Redesigning a nanobody against a bacterial helix-turn-helix regulator

The target is a helix-turn-helix transcriptional regulator from bacteria.

Target sequence: MPPVNDSPPETVPLLDLSEVLDALSDETRRRILLRLMGADFCCSSFQDLGPKTRLTYHFARLQHSGLIRVTKSGRRRILSLRGEEVEDRFPGVLRSVLESMTDADAAPTREARPATEI

Starting nanobody, numbered sequentially along the chain: QVQLQQSGGGLVQAGGSLRLSCAASGRTSSIRSVGWFRQAPGKEREFVGGIDLKVGVTTYADSVRGRFTISRDDAKATVYLQMNSLKPEDTAVYYCATHLEFVYRLREENFDIWGQGTQVTVSS

Computed backbone of the complex, before any changes:
Amino acid sequence: MPPVNDSPPETVPLLDLSEVLDALSDETRRRILLRLMGADFCCSSFQDLGPKTRLTYHFARLQHSGLIRVTKSGRRRILSLRGEEVEDRFPGVLRSVLESMTDADAAPTREARPATEI
Amino acid sequence: QVQLQQSGGGLVQAGGSLRLSCAASGRTSSIRSVGWFRQAPGKEREFVGGIDLKVGVTTYADSVRGRFTISRDDAKATVYLQMNSLKPEDTAVYYCATHLEFVYRLREENFDIWGQGTQVTVSS
Repeated sequence: MPPVNDSPPETVPLLDLSEVLDALSDETRRRILLRLMGADFCCSSFQDLGPKTRLTYHFARLQHSGLIRVTKSGRRRILSLRGEEVEDRFPGVLRSVLESMTDADAAPTREARPATEI
Repeated sequence: QVQLQQSGGGLVQAGGSLRLSCAASGRTSSIRSVGWFRQAPGKEREFVGGIDLKVGVTTYADSVRGRFTISRDDAKATVYLQMNSLKPEDTAVYYCATHLEFVYRLREENFDIWGQGTQVTVSS
């Protein structure tokens, strides 16, 4: 009973090592990926990493490289890390990059500590 | 082997604070990351935040970012979840969990070792 001519066009980009390495060369893109290790996030969750115009460019580069998947959830675009897929295709590449980052390379917690004295 | 012992939950009024502890015992040098999860009654368990103990990076769910902070005391093999500005919707059983090998995503299915859970109740 599947309808003729009705096929959902969900094509995930083929992983290319040069595109993956190029996407990984930028510090902001690496920080985005580190955050996505924790959970899926919408684009607004990254506003501390730079101006919106530059972040939009970085999300597009990450999506084009295949490092992230972007899906819609209501009015929002949700980013998720394709870490296992990249690891299966290029063992050790993404992992070594992420493991080489330090606290100085990661997005710091910027919020002022609340006054907690009584 | 690795075991996780939780402490620090309880009842608190909205706007208040609690600190949860997740103390590891056994082969604690093999712990790579600690994740915090919570499960409210009738809901699926959800990610709260996590820390990669090798890199030191913390990540938080959007619902708690800016209110919750993860820290660690390596000498005590303990990870803390400081919860500030608590809201009634933060009411849940909180779990810490860990995995022994690198994982790309701190999703529930990637964690092998879980703490026993700690009830946090935030009254309005």

All structures and binding effects described here are computed predictions, not laboratory measurements.

1. What happens when the nanobody's Thr59, in CDR2, is changed to Arg? The starting design has no reliable pose, so the threonine has no known contacts. Prediction: The replacement comes out ahead and becomes the parent, the design that further steps build on. Arg59 lies against the target's Gly38 and hydrogen-bonds to its backbone, a foothold probably made possible by the longer side chain.

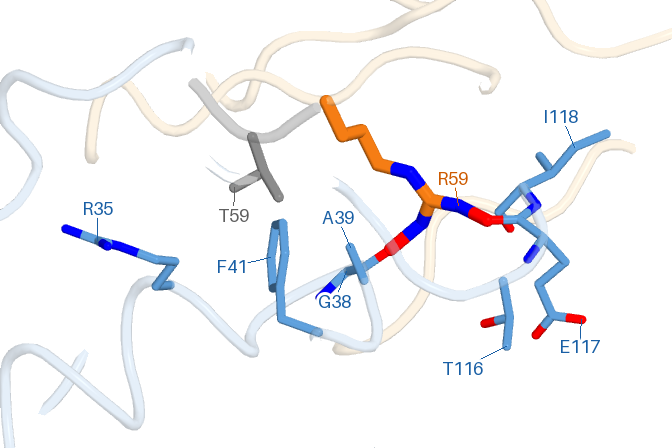
Thr59 to Arg near target Arg35, Gly38 and Phe41, with the old side chain gray, the new one orange and target residues blue. These views use one predicted model apiece and draw its polar contacts as dashes; the text goes by what most predictions agree on, which may be fewer bonds.

2. How do Val55 to Arg, Arg59 to Thr and His99 to Ala work together? In CDR2, Val55 touches target Leu34 and Met37, and Arg59 holds Gly38. His99, in CDR3, has no lasting contact. Prediction: The trio is expected to enhance affinity and becomes the parent. The pose shifts, with Arg55 meeting target Glu99 and hydrogen-bonding to the backbone of Leu98 and Met101. The restored Thr59 rests on target Arg35 and Gly38, while Ala99 stays uninvolved. Arginine's reach may help, but this step cannot apportion the credit.

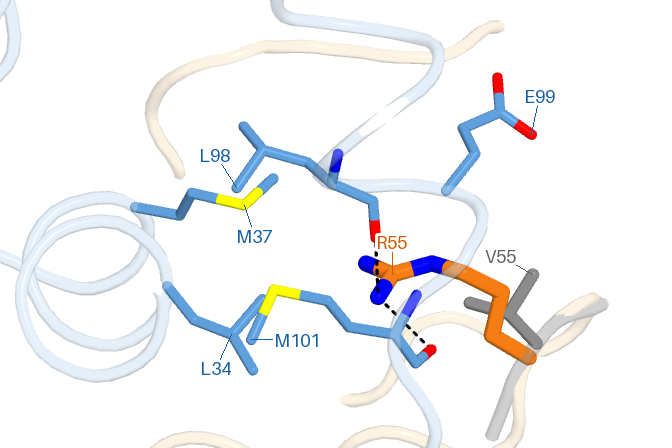
Val55 to Arg beside target Leu34, Met37, Leu98, Glu99 and Met101, with the old binder laid onto the new pose.

3. What does Tyr104 to His do in CDR3? The tyrosine sits against target Leu81, Gly83, Glu87, Leu94, Arg95 and Leu98, hydrogen-bonding to Glu87 and the Arg95 backbone. Prediction: Binding is predicted to diminish sharply. The model no longer settles on a dependable pose, perhaps because the smaller ring cannot span both the leucines and the polar partners.

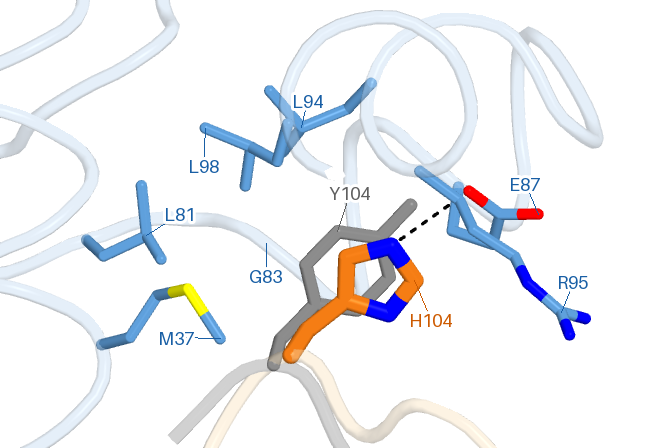
Tyr104 to His among target Leu81, Glu87, Leu94, Arg95 and Leu98.

4. What about Arg32 to Lys, Thr59 to Leu and Leu106 to Asp? Arg32, in CDR1, forms a salt bridge with target Glu99 near the like-charged Arg95. Thr59 touches target Arg35 and Gly38. Leu106, in CDR3, covers Gly38 and shares a backbone hydrogen bond with target Met37. Prediction: This combination falls far behind the parent and has no trustworthy pose. Putting a charge in place of the packed leucine is a plausible cause, though any of the three could contribute.

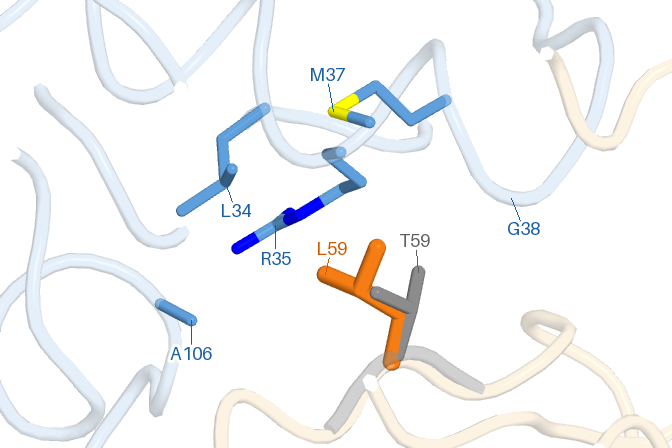
Thr59 to Leu near target Leu34, Arg35, Met37 and Gly38, with the variant laid onto the parent's pose.

5. How does the nanobody respond to Lys54 to Asn? This CDR2 lysine makes a salt bridge with target Glu99. Prediction: Expected affinity is about the same, and the parent stays. Asn54 has no persistent contact, so the bridge seems dispensable, possibly because exposed charge pairs gain little over contact with water.

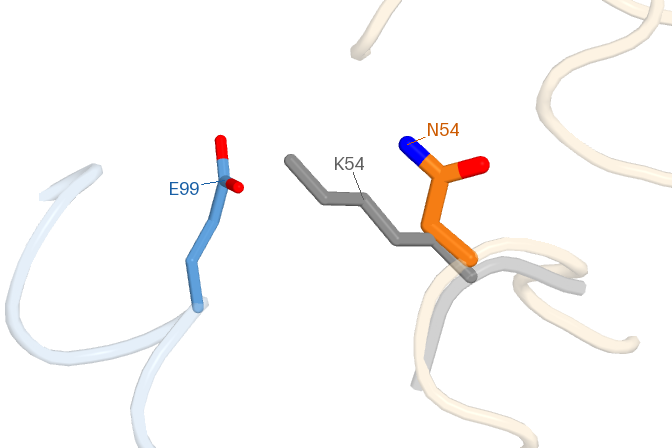
Lys54 to Asn beside target Glu99.

6. What follows from Asp52 to Asn? The aspartate, also in CDR2, makes no consistent contact with the target. Prediction: The replacement is predicted to boost binding greatly, and this design becomes the parent. Asn52 lies against target Glu99 and hydrogen-bonds to it. The nanobody's Lys54 now packs on Glu99 too, while its Arg55 moves to target Ser100 and Thr102. Swapping an acid for a similarly sized amide probably removes repulsion from the glutamate, and it supplies a hydrogen-bond donor.

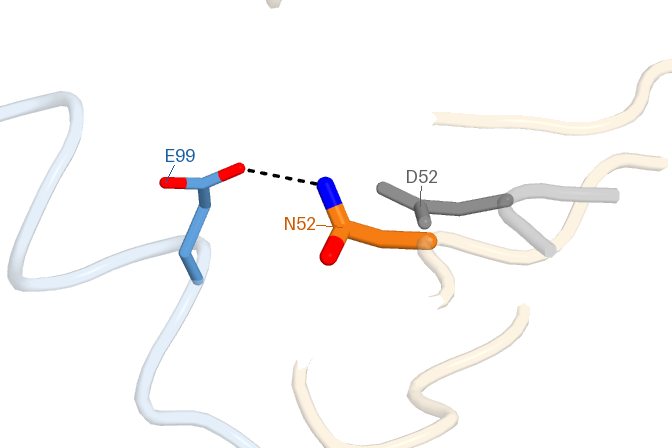
Asp52 to Asn beside target Glu99.

7. Where do Val57 to Leu, Thr59 to Asn and Leu106 to Arg lead? Val57, in CDR2, contacts target Leu34, Met101 and Thr102. Thr59 now rests on Leu34, and Leu106 on Met37 and Gly38. Prediction: Together they are expected to reduce affinity considerably. Leu57 loses target Thr102, Asn59 only grazes the surface, and Arg106 keeps Met37 but loses Gly38. Poorer packing is a likely cause, though the three effects are entangled.

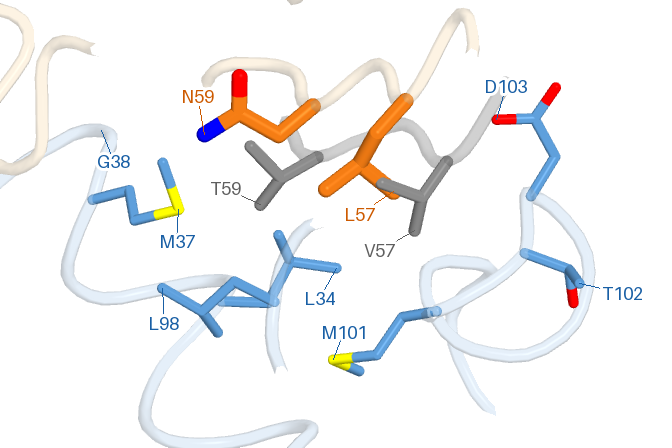
Val57 to Leu and Thr59 to Asn near target Leu34, Met37, Gly38, Met101 and Thr102.

8. How does Tyr104 to His fare in the current parent? The tyrosine has the contacts it had in step 3, plus target Glu84. Prediction: The variant comes out behind. A pose survives this time, but His104 touches only target Gly83, Glu87 and Leu94, without either of tyrosine's hydrogen bonds. The nanobody's Arg107 also lets go of the target backbone at Met37 and Gly38, suggesting that the disturbance spreads along CDR3.

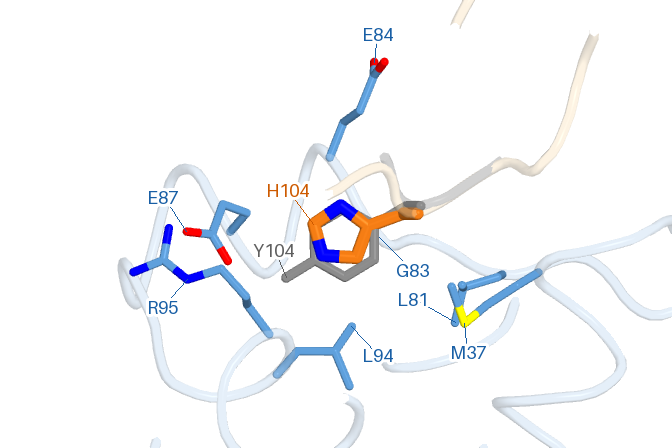
Tyr104 to His near target Leu81, Gly83, Glu84, Glu87 and Leu94.

9. What is the effect of Arg55 to Val, which restores the starting residue? The arginine lies along target Ser100 and Thr102. Prediction: The reversal is predicted to diminish binding substantially. Val55 meets target Glu99 instead, while the nanobody's Asn52 loses Glu99 and its Val57 loses Met101. A short side chain seems unable to hold CDR2 in the same position.

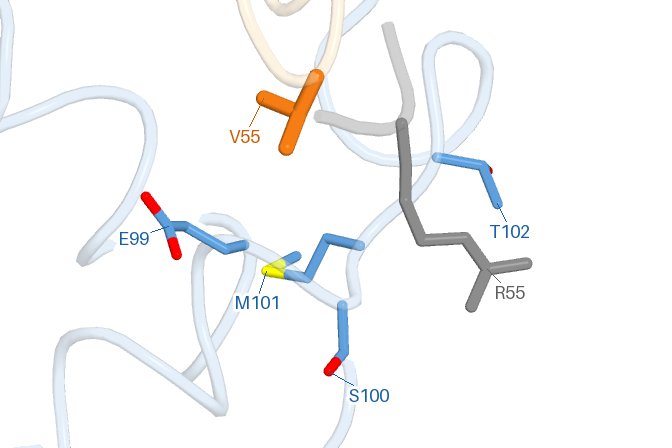
Arg55 to Val beside target Glu99, Ser100, Met101 and Thr102.

10. What comes of Tyr104 to Leu? The tyrosine contacts three target leucines and hydrogen-bonds to target Glu87 and the Arg95 backbone. Prediction: Leucine comes out far behind. It retains target Leu81, Gly83, Glu87 and Leu94, but misses Glu84, Arg95 and Leu98 and makes neither hydrogen bond. Hydrophobic character alone apparently does not satisfy this partly polar site.

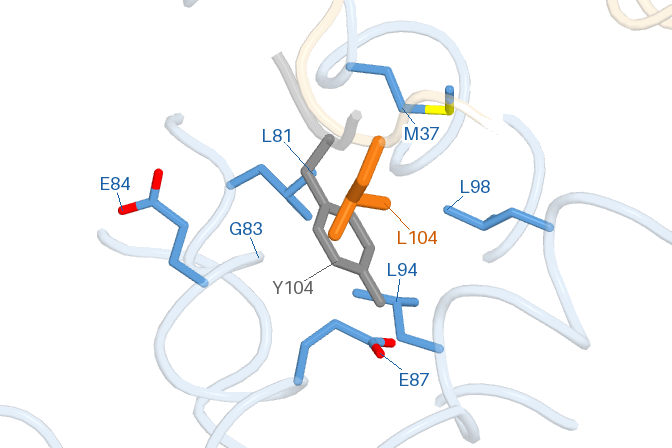
Tyr104 to Leu among target Leu81, Gly83, Glu87, Leu94 and Leu98.

11. Does Val103 to Ile make a difference? This CDR3 valine only brushes target Met37. Prediction: The two designs are roughly level, so the parent is kept. Ile103 is just as peripheral, which probably leaves its extra carbon little to do. The nanobody's Arg105 loses its links to target Asp40 and Leu81, and also its proximity to the like-charged Arg69, at no evident net cost.

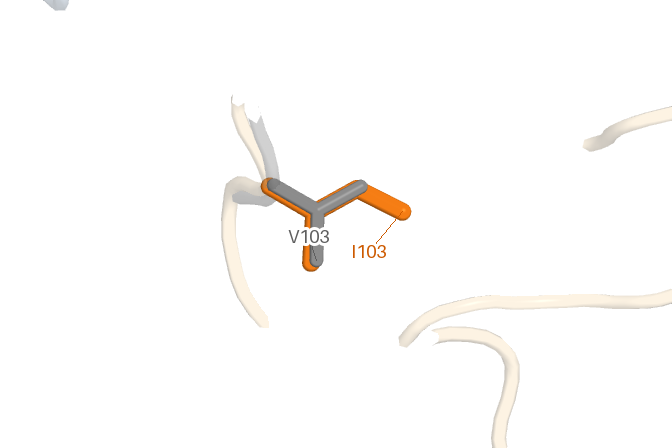
Val103 to Ile, with no target residue close enough to be drawn.

12. How does Tyr104 to Val compare with the parent? The tyrosine bridges target Leu81, Gly83 and Glu84 on one hand and Leu94, Arg95 and Leu98 on the other, while bonding to Glu87. Prediction: A large reduction in affinity is expected. Val104 touches only target Glu87, Leu94 and Arg95, with no hydrogen bonds. Like histidine and leucine, it presumably lacks the combination of reach and a terminal hydroxyl that this site suits.

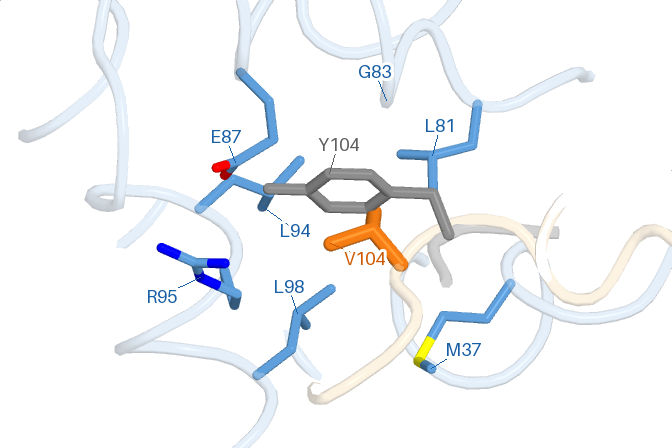
Tyr104 to Val among target Leu81, Glu87, Leu94, Arg95 and Leu98.

13. What does Leu106 to Arg do by itself? The leucine covers target Met37 and Gly38, with a backbone hydrogen bond to Met37. Prediction: It lands far behind the parent, enough on its own to produce a setback like that of step 7. Arg106 preserves the backbone bond and the Met37 contact but loses Gly38, and the nanobody's Asn52 parts from target Glu99. A flexible, charged side chain probably fits this spot less snugly.

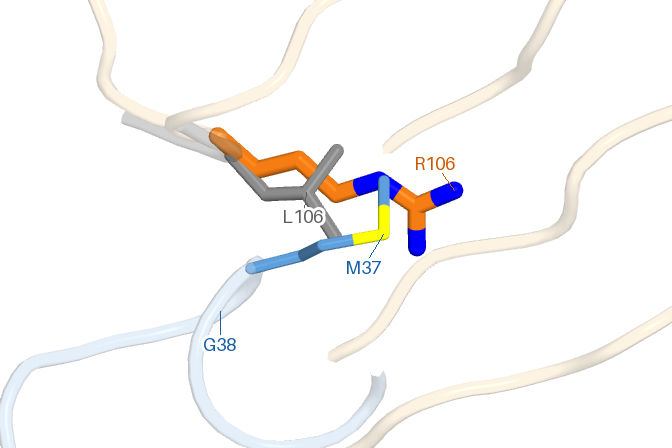
Leu106 to Arg beside target Met37 and Gly38.

14. And Arg32 to Lys by itself? The arginine pairs with target Glu99 while sitting close to the positive Arg95. Prediction: Binding is predicted to stay much the same, and the parent stands. Lys32 makes no stable contact, so lost attraction and lost repulsion may cancel. This points toward the other replacements in step 4, although that parent was different.

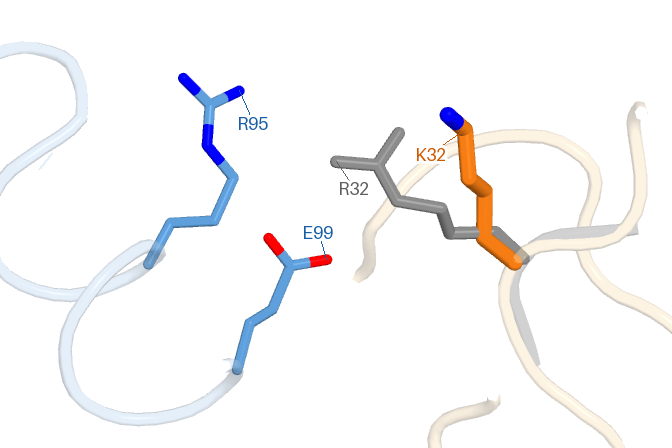
Arg32 to Lys near target Arg95 and Glu99.

15. What if the replacement is Arg32 to Ser? This removes the charge that faces both target Glu99 and Arg95. Prediction: The result is again about even, leaving the parent in place. Ser32 scarcely reaches Glu99, consistent with the same cancellation. The nanobody's Asn52 also loses its hydrogen bond to Glu99, hinting that the gain in step 6 owes more to removing the acid than to that bond.

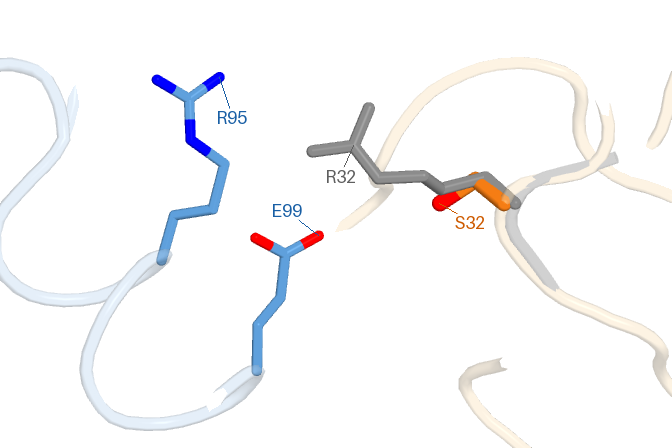
Arg32 to Ser near target Arg95 and Glu99.

16. What changes with Arg55 to Thr? The arginine's partners are target Ser100 and Thr102. Prediction: Affinity is expected to drop steeply. Like valine, Thr55 sits against target Glu99, and the nanobody's Val57 again loses Met101, while its Lys54 regains a salt bridge to Glu99. Short side chains fare poorly whether polar or not, suggesting a need for length, positive charge or both.

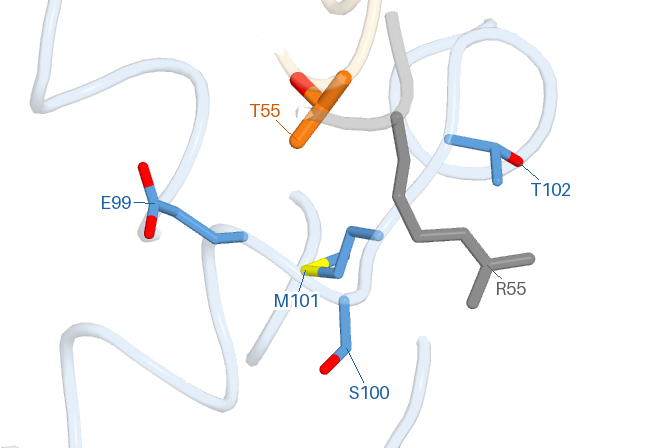
Arg55 to Thr beside target Glu99, Ser100, Met101 and Thr102.

17. How does Leu106 to Asn turn out? The leucine packs over target Met37 and Gly38 while its backbone bonds to Met37. Prediction: The replacement is predicted to diminish binding heavily. Asn106 keeps that bond and adds another to the Met37 backbone, yet loses Gly38, as arginine did. Its neighbors Arg105 and Arg107 each lose a hydrogen bond to the target backbone. The new polar link apparently cannot substitute for leucine's nonpolar fit.

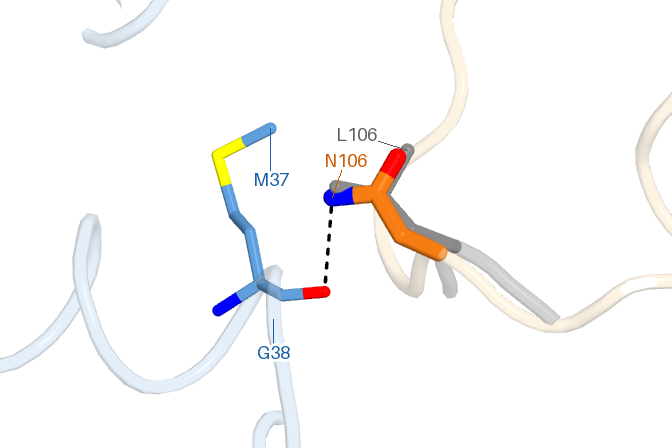
Leu106 to Asn beside target Met37 and Gly38.

18. What results from Arg105 to His? This CDR3 arginine forms a salt bridge with target Asp40 and hydrogen-bonds to the Leu81 backbone, close to the like-charged Arg69. Prediction: Little change in affinity is expected, and the parent is retained. His105 rests on target Leu81 and hydrogen-bonds to Glu84, while the nanobody's Arg107 loses its bonds to Met37, Gly38 and Asp40. New contacts and relief from Arg69 may offset the losses.

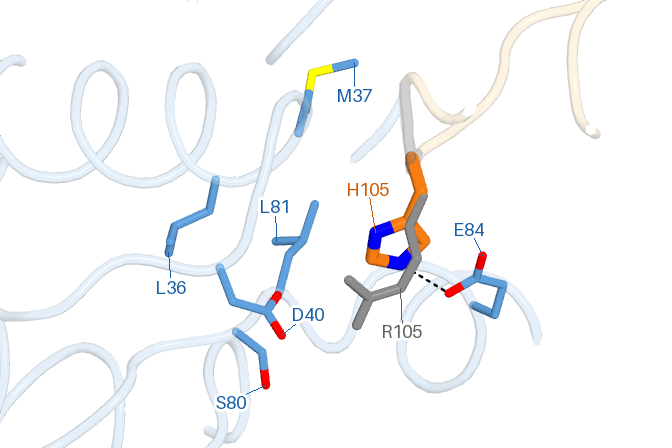
Arg105 to His near target Asp40, Leu81 and Glu84.

The best design overall comes from step 6. It carries Asp52 to Asn, Val55 to Arg and His99 to Ala, with position 59 back at threonine. It has a confidently modelled interface and comes out far ahead of the start in the prediction.

Final sequence: QVQLQQSGGGLVQAGGSLRLSCAASGRTSSIRSVGWFRQAPGKEREFVGGINLKRGVTTYADSVRGRFTISRDDAKATVYLQMNSLKPEDTAVYYCATALEFVYRLREENFDIWGQGTQVTVSS

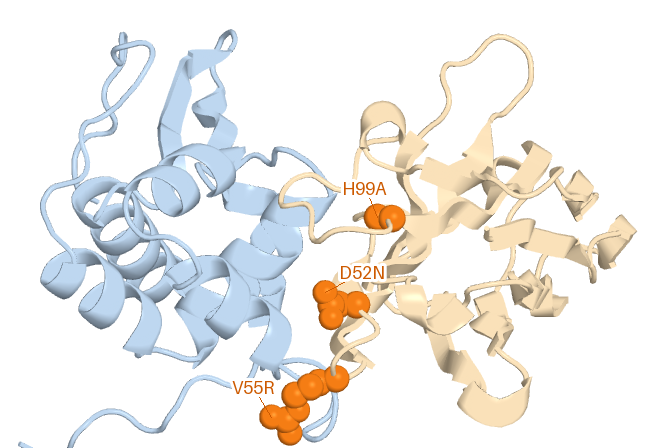
The final complex, with the target pale blue, the nanobody pale orange and side chains that differ from the start as orange spheres.

What does this target want from a binder? In CDR3, the predictions favor tyrosine at position 104, whose large ring and hydroxyl suit the site formed by target Leu81, Glu87, Leu94, Arg95 and Leu98. They also favor nonpolar leucine at 106, over target Met37 and Gly38. In CDR2, they favor neutral asparagine at 52, facing target Glu99, and a long arginine at 55, reaching target Ser100 and Thr102.

The nanobody's Phe47, Val57, Thr58, Phe102 and Arg107 also make contacts, but none is tested on its own. Its positions 32, 54, 103 and 105 tolerate the replacements tried, even when salt bridges disappear. The choices predicted to weaken binding, and so to avoid, are an acid at 52, short side chains at 55, smaller residues at 104, and polar or charged ones at 106.